The surface that this minibinder covered on a 4'-phosphopantetheinyl transferase from Bacillales was built from helices, strands and loops. It mixed exposed aromatic and aliphatic side chains with charged ones of both signs.

Target sequence: MPKAAAVKLPETMGMQEYDRSASFISAERRIQIDRFIRKEDANRSLFGELLARAMICRDLGVPNRDVHFVKNNYGKPLLFGHEEFHFNISHSGCWVVMIWDQNAVGIDIEQIQEIDLEIARRFFSPLENKDLISKPESERKEYFYDLWTLKESYIKALGTGLSTPLDSFSIRIKDNDKFMLDPDWESCRFTQFEIDPEYKLSVCSLGNHQPASIQIHDYKDLIDNLA

Starting binder, 78 residues: MNKYELIEKLKKTGNVDALLMAYLIDKFLKNPEDFEEFLEKISDELKEFFENPENYTDEEKDKLFYQFVKEFAEFGVY

Folding the sequences together gives this model.
Amino acid sequence: MPKAAAVKLPETMGMQEYDRSASFISAERRIQIDRFIRKEDANRSLFGELLARAMICRDLGVPNRDVHFVKNNYGKPLLFGHEEFHFNISHSGCWVVMIWDQNAVGIDIEQIQEIDLEIARRFFSPLENKDLISKPESERKEYFYDLWTLKESYIKALGTGLSTPLDSFSIRIKDNDKFMLDPDWESCRFTQFEIDPEYKLSVCSLGNHQPASIQIHDYKDLIDNLA
Amino acid sequence: MNKYELIEKLKKTGNVDALLMAYLIDKFLKNPEDFEEFLEKISDELKEFFENPENYTDEEKDKLFYQFVKEFAEFGVY
Repeated sequence: MPKAAAVKLPETMGMQEYDRSASFISAERRIQIDRFIRKEDANRSLFGELLARAMICRDLGVPNRDVHFVKNNYGKPLLFGHEEFHFNISHSGCWVVMIWDQNAVGIDIEQIQEIDLEIARRFFSPLENKDLISKPESERKEYFYDLWTLKESYIKALGTGLSTPLDSFSIRIKDNDKFMLDPDWESCRFTQFEIDPEYKLSVCSLGNHQPASIQIHDYKDLIDNLA
Repeated sequence: MNKYELIEKLKKTGNVDALLMAYLIDKFLKNPEDFEEFLEKISDELKEFFENPENYTDEEKDKLFYQFVKEFAEFGVY
């Protein structure tokens, strides 16, 4: 069964808390994160890695010092030395989320914001654009983020990202959160979670028809699994 | 030029293709080192566009958008 975890970050984080949290990643990665111009981006990146490390250490029983990440040819992070552990991370606004499973998985979270719907015209399939304009004008922004996060979760699960064109496949949202994928290149399951009304959060698991589950953690507790 | 300076410059064009490039850069090149590496590896045509987007017509930006997506995907953004 695919598992997801979420943490909500505070609007501001004190330097002492940041420094203690950053002590659980490599010195090289800390230097990279310290280069972020915006503290919010640094915090999301730091806690994205800490969430991954915490769940890996807990579920695999490995020490944090043995957790190493590499990337596939498309930039997807992978766990070195544990090919049967598939995971994916996403963050937006105050949320950091993760999904993991024995099969390939993808996750995407997006804060609902004003957006130029011309993006939909360029990225979504003709069928999906028809579905979008069929919505009342006031609902189109939220429907855009439903589609966007579903499609992103799928290409992240494929491990290819944008190398799989978003307009080359269609996702249709049916009643009661049932989804149809066309063409059906991979057997997959979509799940959406409503952890915050200002966000859309979608997950995709390949080759597994069990629905994903999510648990919300206190971000302060993540390092307890790493010490 | 840092990532946010590029994003702001692209947004100021008011052109939908430039806005889409800004969106993709912001979403997928969060790590400063990845952004810097991407800028080094892109074609001279995209480098010139990013330096002077106001010098390009809407038709030219449309063609540059497809070139951007190809090079962005080849870089291995995720």

All structures and binding effects here were computed rather than measured, and may be mistaken. Each variant was compared with the parent sequence, the best design up to that point.

Y78T made predicted binding far weaker. Tyr78, at the binder's C terminus, had rested against target residues Gly75, Lys76, Pro77 and Gly159, with hydrogen bonds to Asn88 and the backbone of Lys156. Threonine was probably too short to fill this site, although the variant could not be placed reliably on the target.

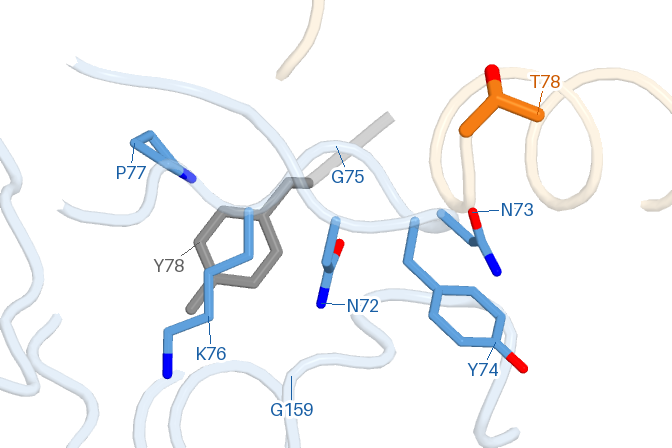
Y78T overlaid on the parent's pose near target Gly75, Lys76 and Pro77, with the old side chain gray, the new one orange and target residues blue. Throughout, dashed lines are the polar contacts of just the one model drawn; the description keeps to bonds found in a majority of the models.

F28M+E33N left predicted binding about the same. In binder helix 2, methionine kept the contact that Phe28 had made with target Leu162. In helix 3, Asn33 offered a hydrogen bond to target Arg35 in place of a salt bridge and lost touch with target Gln32. These partial substitutes seemed adequate, but the pair was not kept.

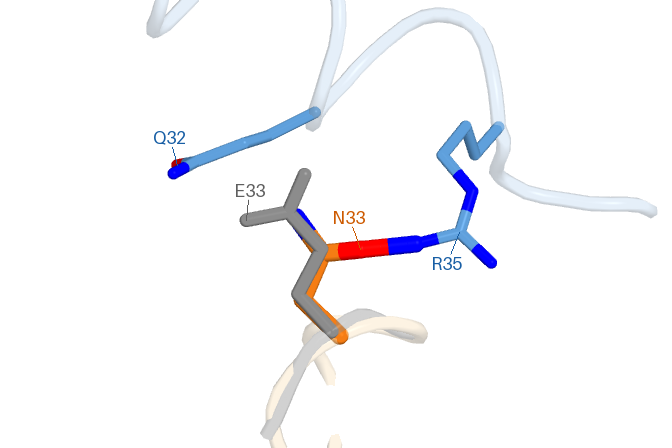
E33N beside target Gln32 and Arg35.

With P32W, predicted binding hardly moved. Pro32 in binder helix 3 had lain against target Arg35 and Phe36, whereas tryptophan only grazed Arg35. The binder's neighboring Asn31 picked up contact with Phe36, perhaps offsetting the loss.

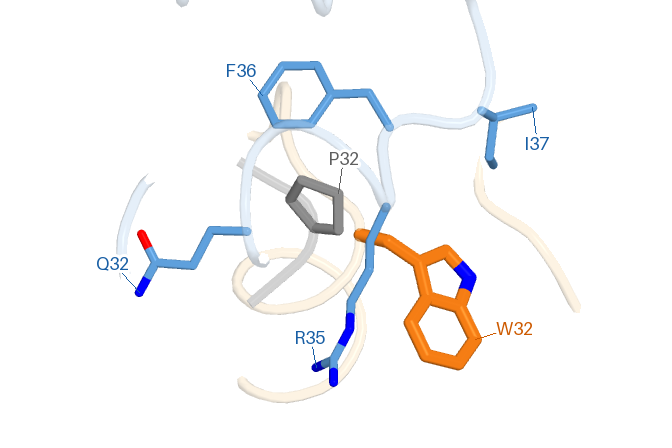
P32W with target Gln32, Arg35, Phe36 and Ile37.

Y78D weakened predicted binding and left the binder's position uncertain. Aspartate can accept hydrogen bonds, but it lacks the reach and broad ring that tyrosine had brought to the target strand around Pro77. Its charge may also have been costly to draw out of water.

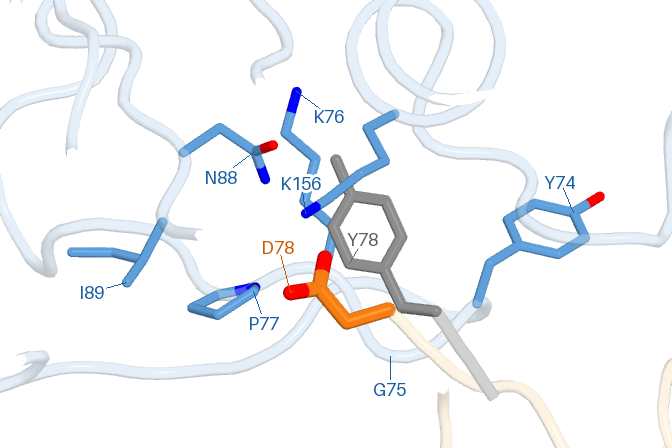
Y78D among target Lys76, Pro77, Asn88 and Lys156.

K30P made no appreciable difference to predicted binding. Lys30, in a binder loop, had leaned on target His91; proline gave this up and merely brushed target Phe36. The His91 contact therefore appeared dispensable.

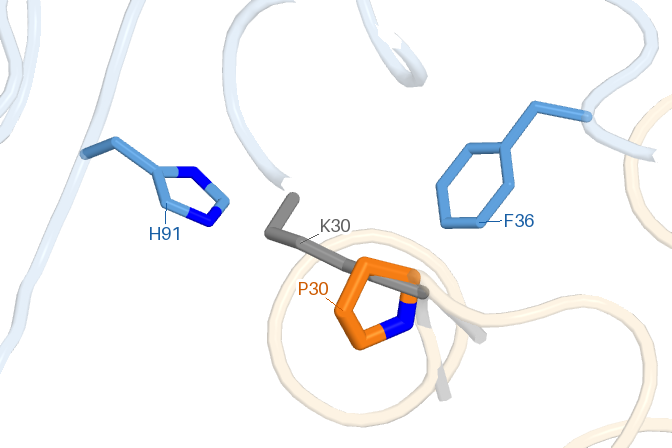
K30P near target Phe36 and His91.

For Y78R, predicted binding was much weaker, and no dependable arrangement of the complex emerged. Arginine has length and hydrogen-bond donors, yet it is flexible and charged. Taken with threonine and aspartate, it suggested that the site between target Pro77, Asn88 and Lys156 suited tyrosine's combination of a flat ring and a polar tip.

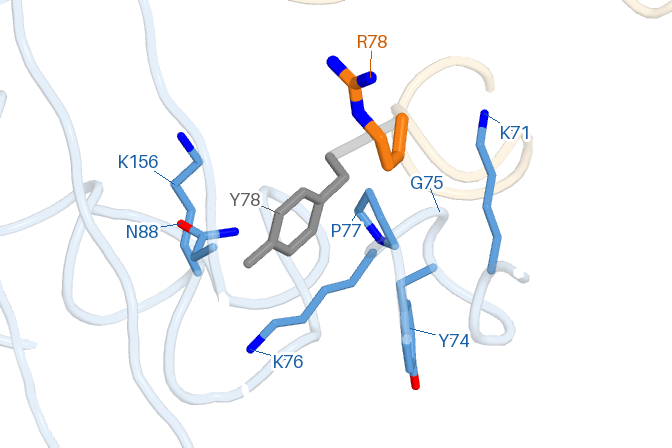
Y78R overlaid on the parent's pose, with target Tyr74, Pro77, Asn88 and Lys156.

F72L strengthened predicted binding, and this variant became the parent sequence. Both side chains, projecting from binder helix 5, touched target Leu162. Elsewhere, binder Lys30 gained a hydrogen bond to the backbone of target His91, and binder Phe65 met target Arg122. The smaller leucine may have let the binder settle differently while preserving a nonpolar contact, but the local contacts alone did not explain the gain.

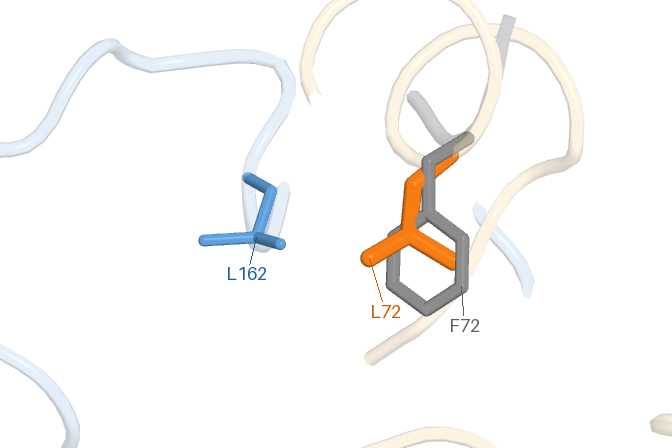
F72L next to target Leu162.

A73K gave far weaker predicted binding. Ala73, also in binder helix 5, had sat against target Leu162 while its backbone hydrogen-bonded to target Ser163. So close an approach probably left little room for a long, charged lysine, though the new complex was too uncertain to confirm this.

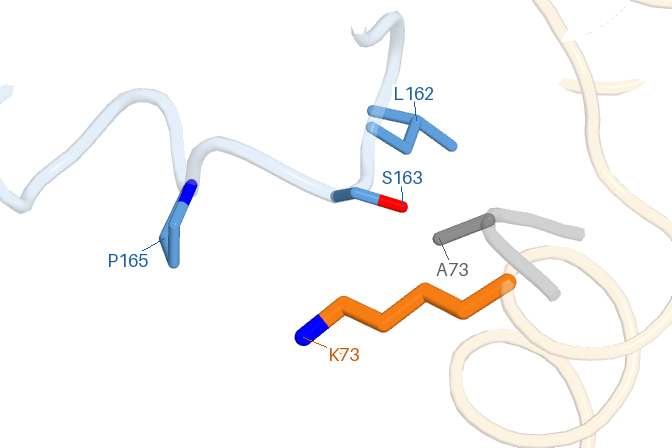
A73K with target Leu162, Ser163 and Pro165.

After Y4E, predicted binding was weaker. Tyr4 in binder helix 1 had covered target Ile37 and Arg38 and formed a hydrogen bond to target Asp41. Glutamate retained only a glancing contact with Ile37. Losing the ring's surface and bringing a negative charge toward Asp41 were both plausible causes.

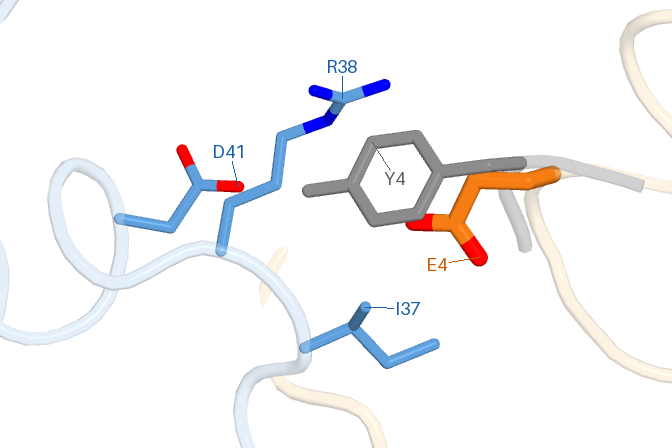
Y4E beside target Ile37, Arg38 and Asp41.

L24P+L72E weakened predicted binding greatly, leaving no trustworthy model of the complex. Leu24 in binder helix 2 had contacted target Phe123, and binder Leu72 had contacted target Leu162. Proline tends to disrupt a helix, and glutamate is a poor partner for a nonpolar side chain, so either mutation or both could have been responsible.

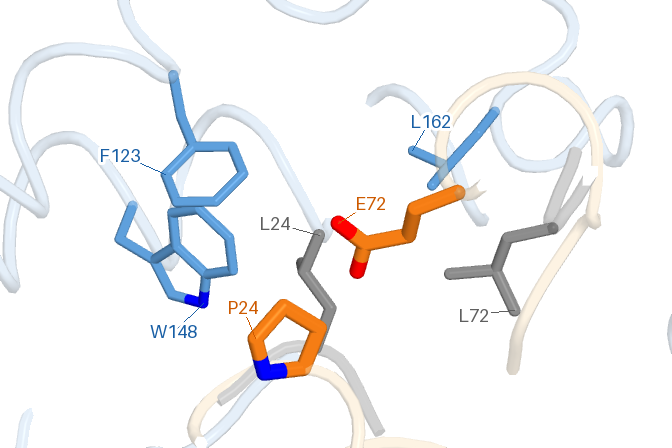
L24P+L72E with target Phe123, Trp148 and Leu162.

E36D left predicted binding essentially unchanged. Glu36 in binder helix 3 had formed a salt bridge with target Arg35 in the starting design, but had no consistent target partner in the current parent. Neither did aspartate, so shortening the side chain apparently cost little.

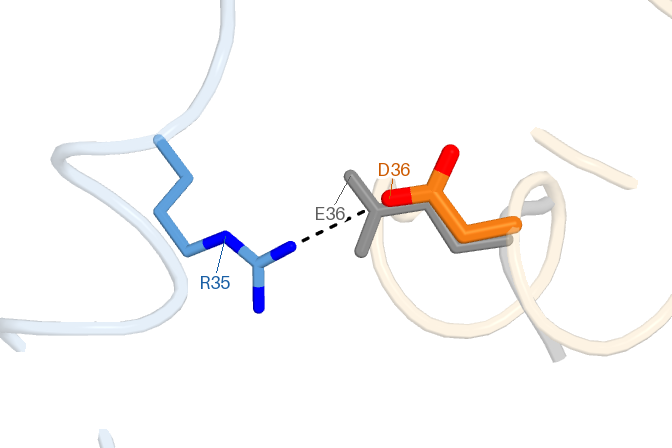
E36D near target Arg35.

N31E made predicted binding far stronger and was carried forward alongside F72L. From its binder loop, Asn31 had only skimmed target Arg29, Gln32 and Phe36. Glutamate formed a salt bridge with Arg29, lay against Phe36 and hydrogen-bonded to target Ser45. Its extra methylene and negative charge probably let it engage partners that asparagine could scarcely use.

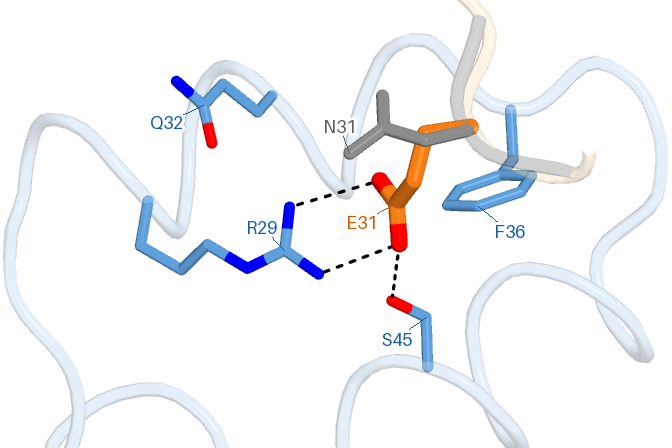
N31E among target Arg29, Gln32, Phe36 and Ser45.

With L20A+Y23F, predicted binding was much stronger, and both mutations in binder helix 2 entered the parent sequence. Alanine kept leucine's contacts with target Ile119, Arg122 and Phe123. Phenylalanine lost tyrosine's hydrogen bond to target Trp148 and its contact with Ile115, but stayed against Ile119 and Trp148 and added target Phe123 and Phe144. A ring without a hydroxyl may have suited this aromatic cluster, and a smaller neighbor one turn away may have made room for it. Neither mutation was tested alone, so the credit belonged to the pair.

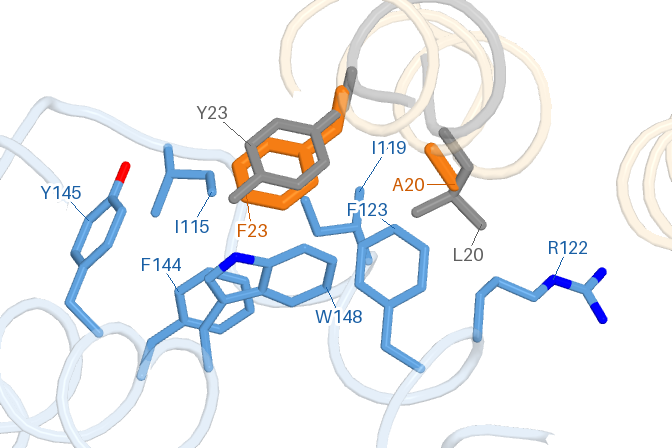
L20A+Y23F with target Ile119, Arg122, Phe123, Phe144 and Trp148.

K27W led to weaker predicted binding. Lys27 in binder helix 2 had touched target Trp148 and formed a salt bridge with target Glu110. Tryptophan touched both, reached target Asp108 and hydrogen-bonded to target Glu152, but the salt bridge disappeared, as did the contact of binder Phe28 with Trp148. In this acidic patch, a positive charge seemed to be worth more than added bulk.

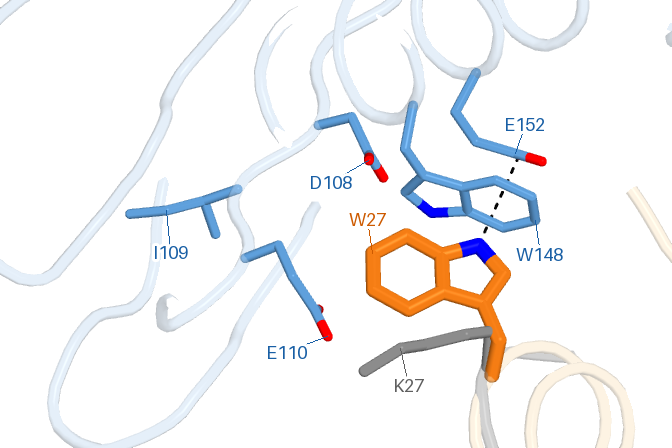
K27W beside target Asp108, Glu110, Trp148 and Glu152.

The variant N2Y+E31F was predicted to bind more weakly than its parent. Near the binder's N terminus, tyrosine met target Ile37 as Asn2 had, while binder Tyr4 lost its own contact with that residue. Binder Phe31 rested on target Arg29, Ile33 and Phe36, without glutamate's salt bridge to Arg29 or hydrogen bond to Ser45. Losing those polar interactions was a likely cause, given the N31E result, but N2Y could have contributed.

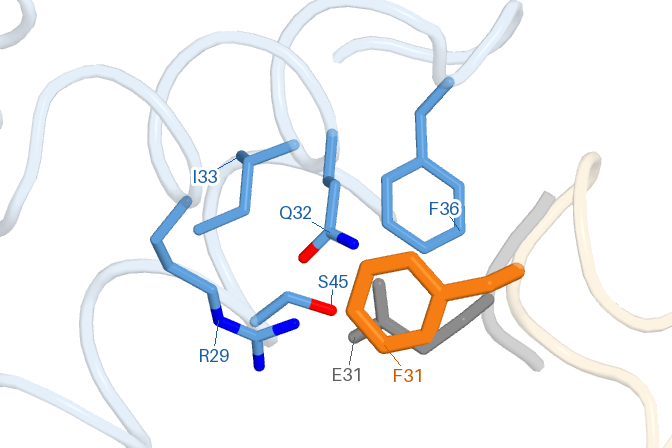
E31F with target Arg29, Ile33, Phe36 and Ser45.

F28L kept predicted binding roughly level and was not adopted. Binder Phe28 had reached target Trp148, Glu152 and Leu162; leucine retained only Leu162. Nearby, binder Leu24 gained contact with Trp148 and binder Phe23 with target Tyr145, possibly in compensation. As with methionine earlier, a nonaromatic hydrophobic side chain appeared sufficient here.

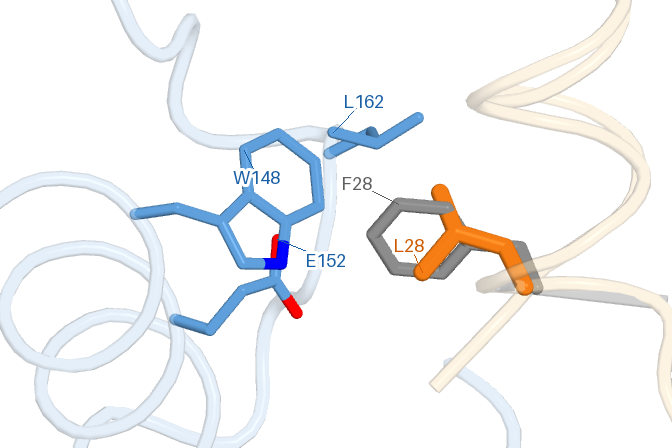
F28L near target Trp148, Glu152 and Leu162.

The best design overall carried L20A+Y23F+N31E+F72L, and its predicted binding was far stronger than that of the starting binder.

Final sequence: MNKYELIEKLKKTGNVDALAMAFLIDKFLKEPEDFEEFLEKISDELKEFFENPENYTDEEKDKLFYQFVKELAEFGVY

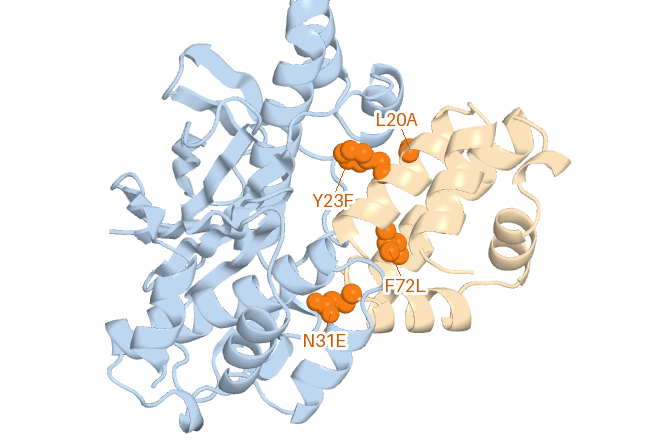
The whole final complex, with the target pale blue, the binder pale orange and the side chains of L20A+Y23F+N31E+F72L as orange spheres.

For this target, the predictions favored a nonpolar face on binder helix 2, with the small Ala20 and aromatic Phe23 as a pair, facing the target patch of Ile119, Phe123, Phe144 and Trp148. Against target Leu162, they favored leucine over phenylalanine at binder position 72 and a compact alanine at 73, while accepting several hydrophobic side chains at 28. Binder Tyr78 and Tyr4 were preferred where a ring could both cover surface and form hydrogen bonds. Charges were favored where they met their opposites: binder Glu31 at target Arg29, and binder Lys27 at target Glu110.

Binder positions 30, 32, 33 and 36 tolerated the substitutions tried. The predictions argued against short or charged replacements for the binder's Tyr78, glutamate at 4, lysine at 73 and tryptophan at 27. On the less direct evidence of paired mutations, they also discouraged proline within helix 2, an acid facing target Leu162, and trading the binder's Glu31 for an aromatic ring.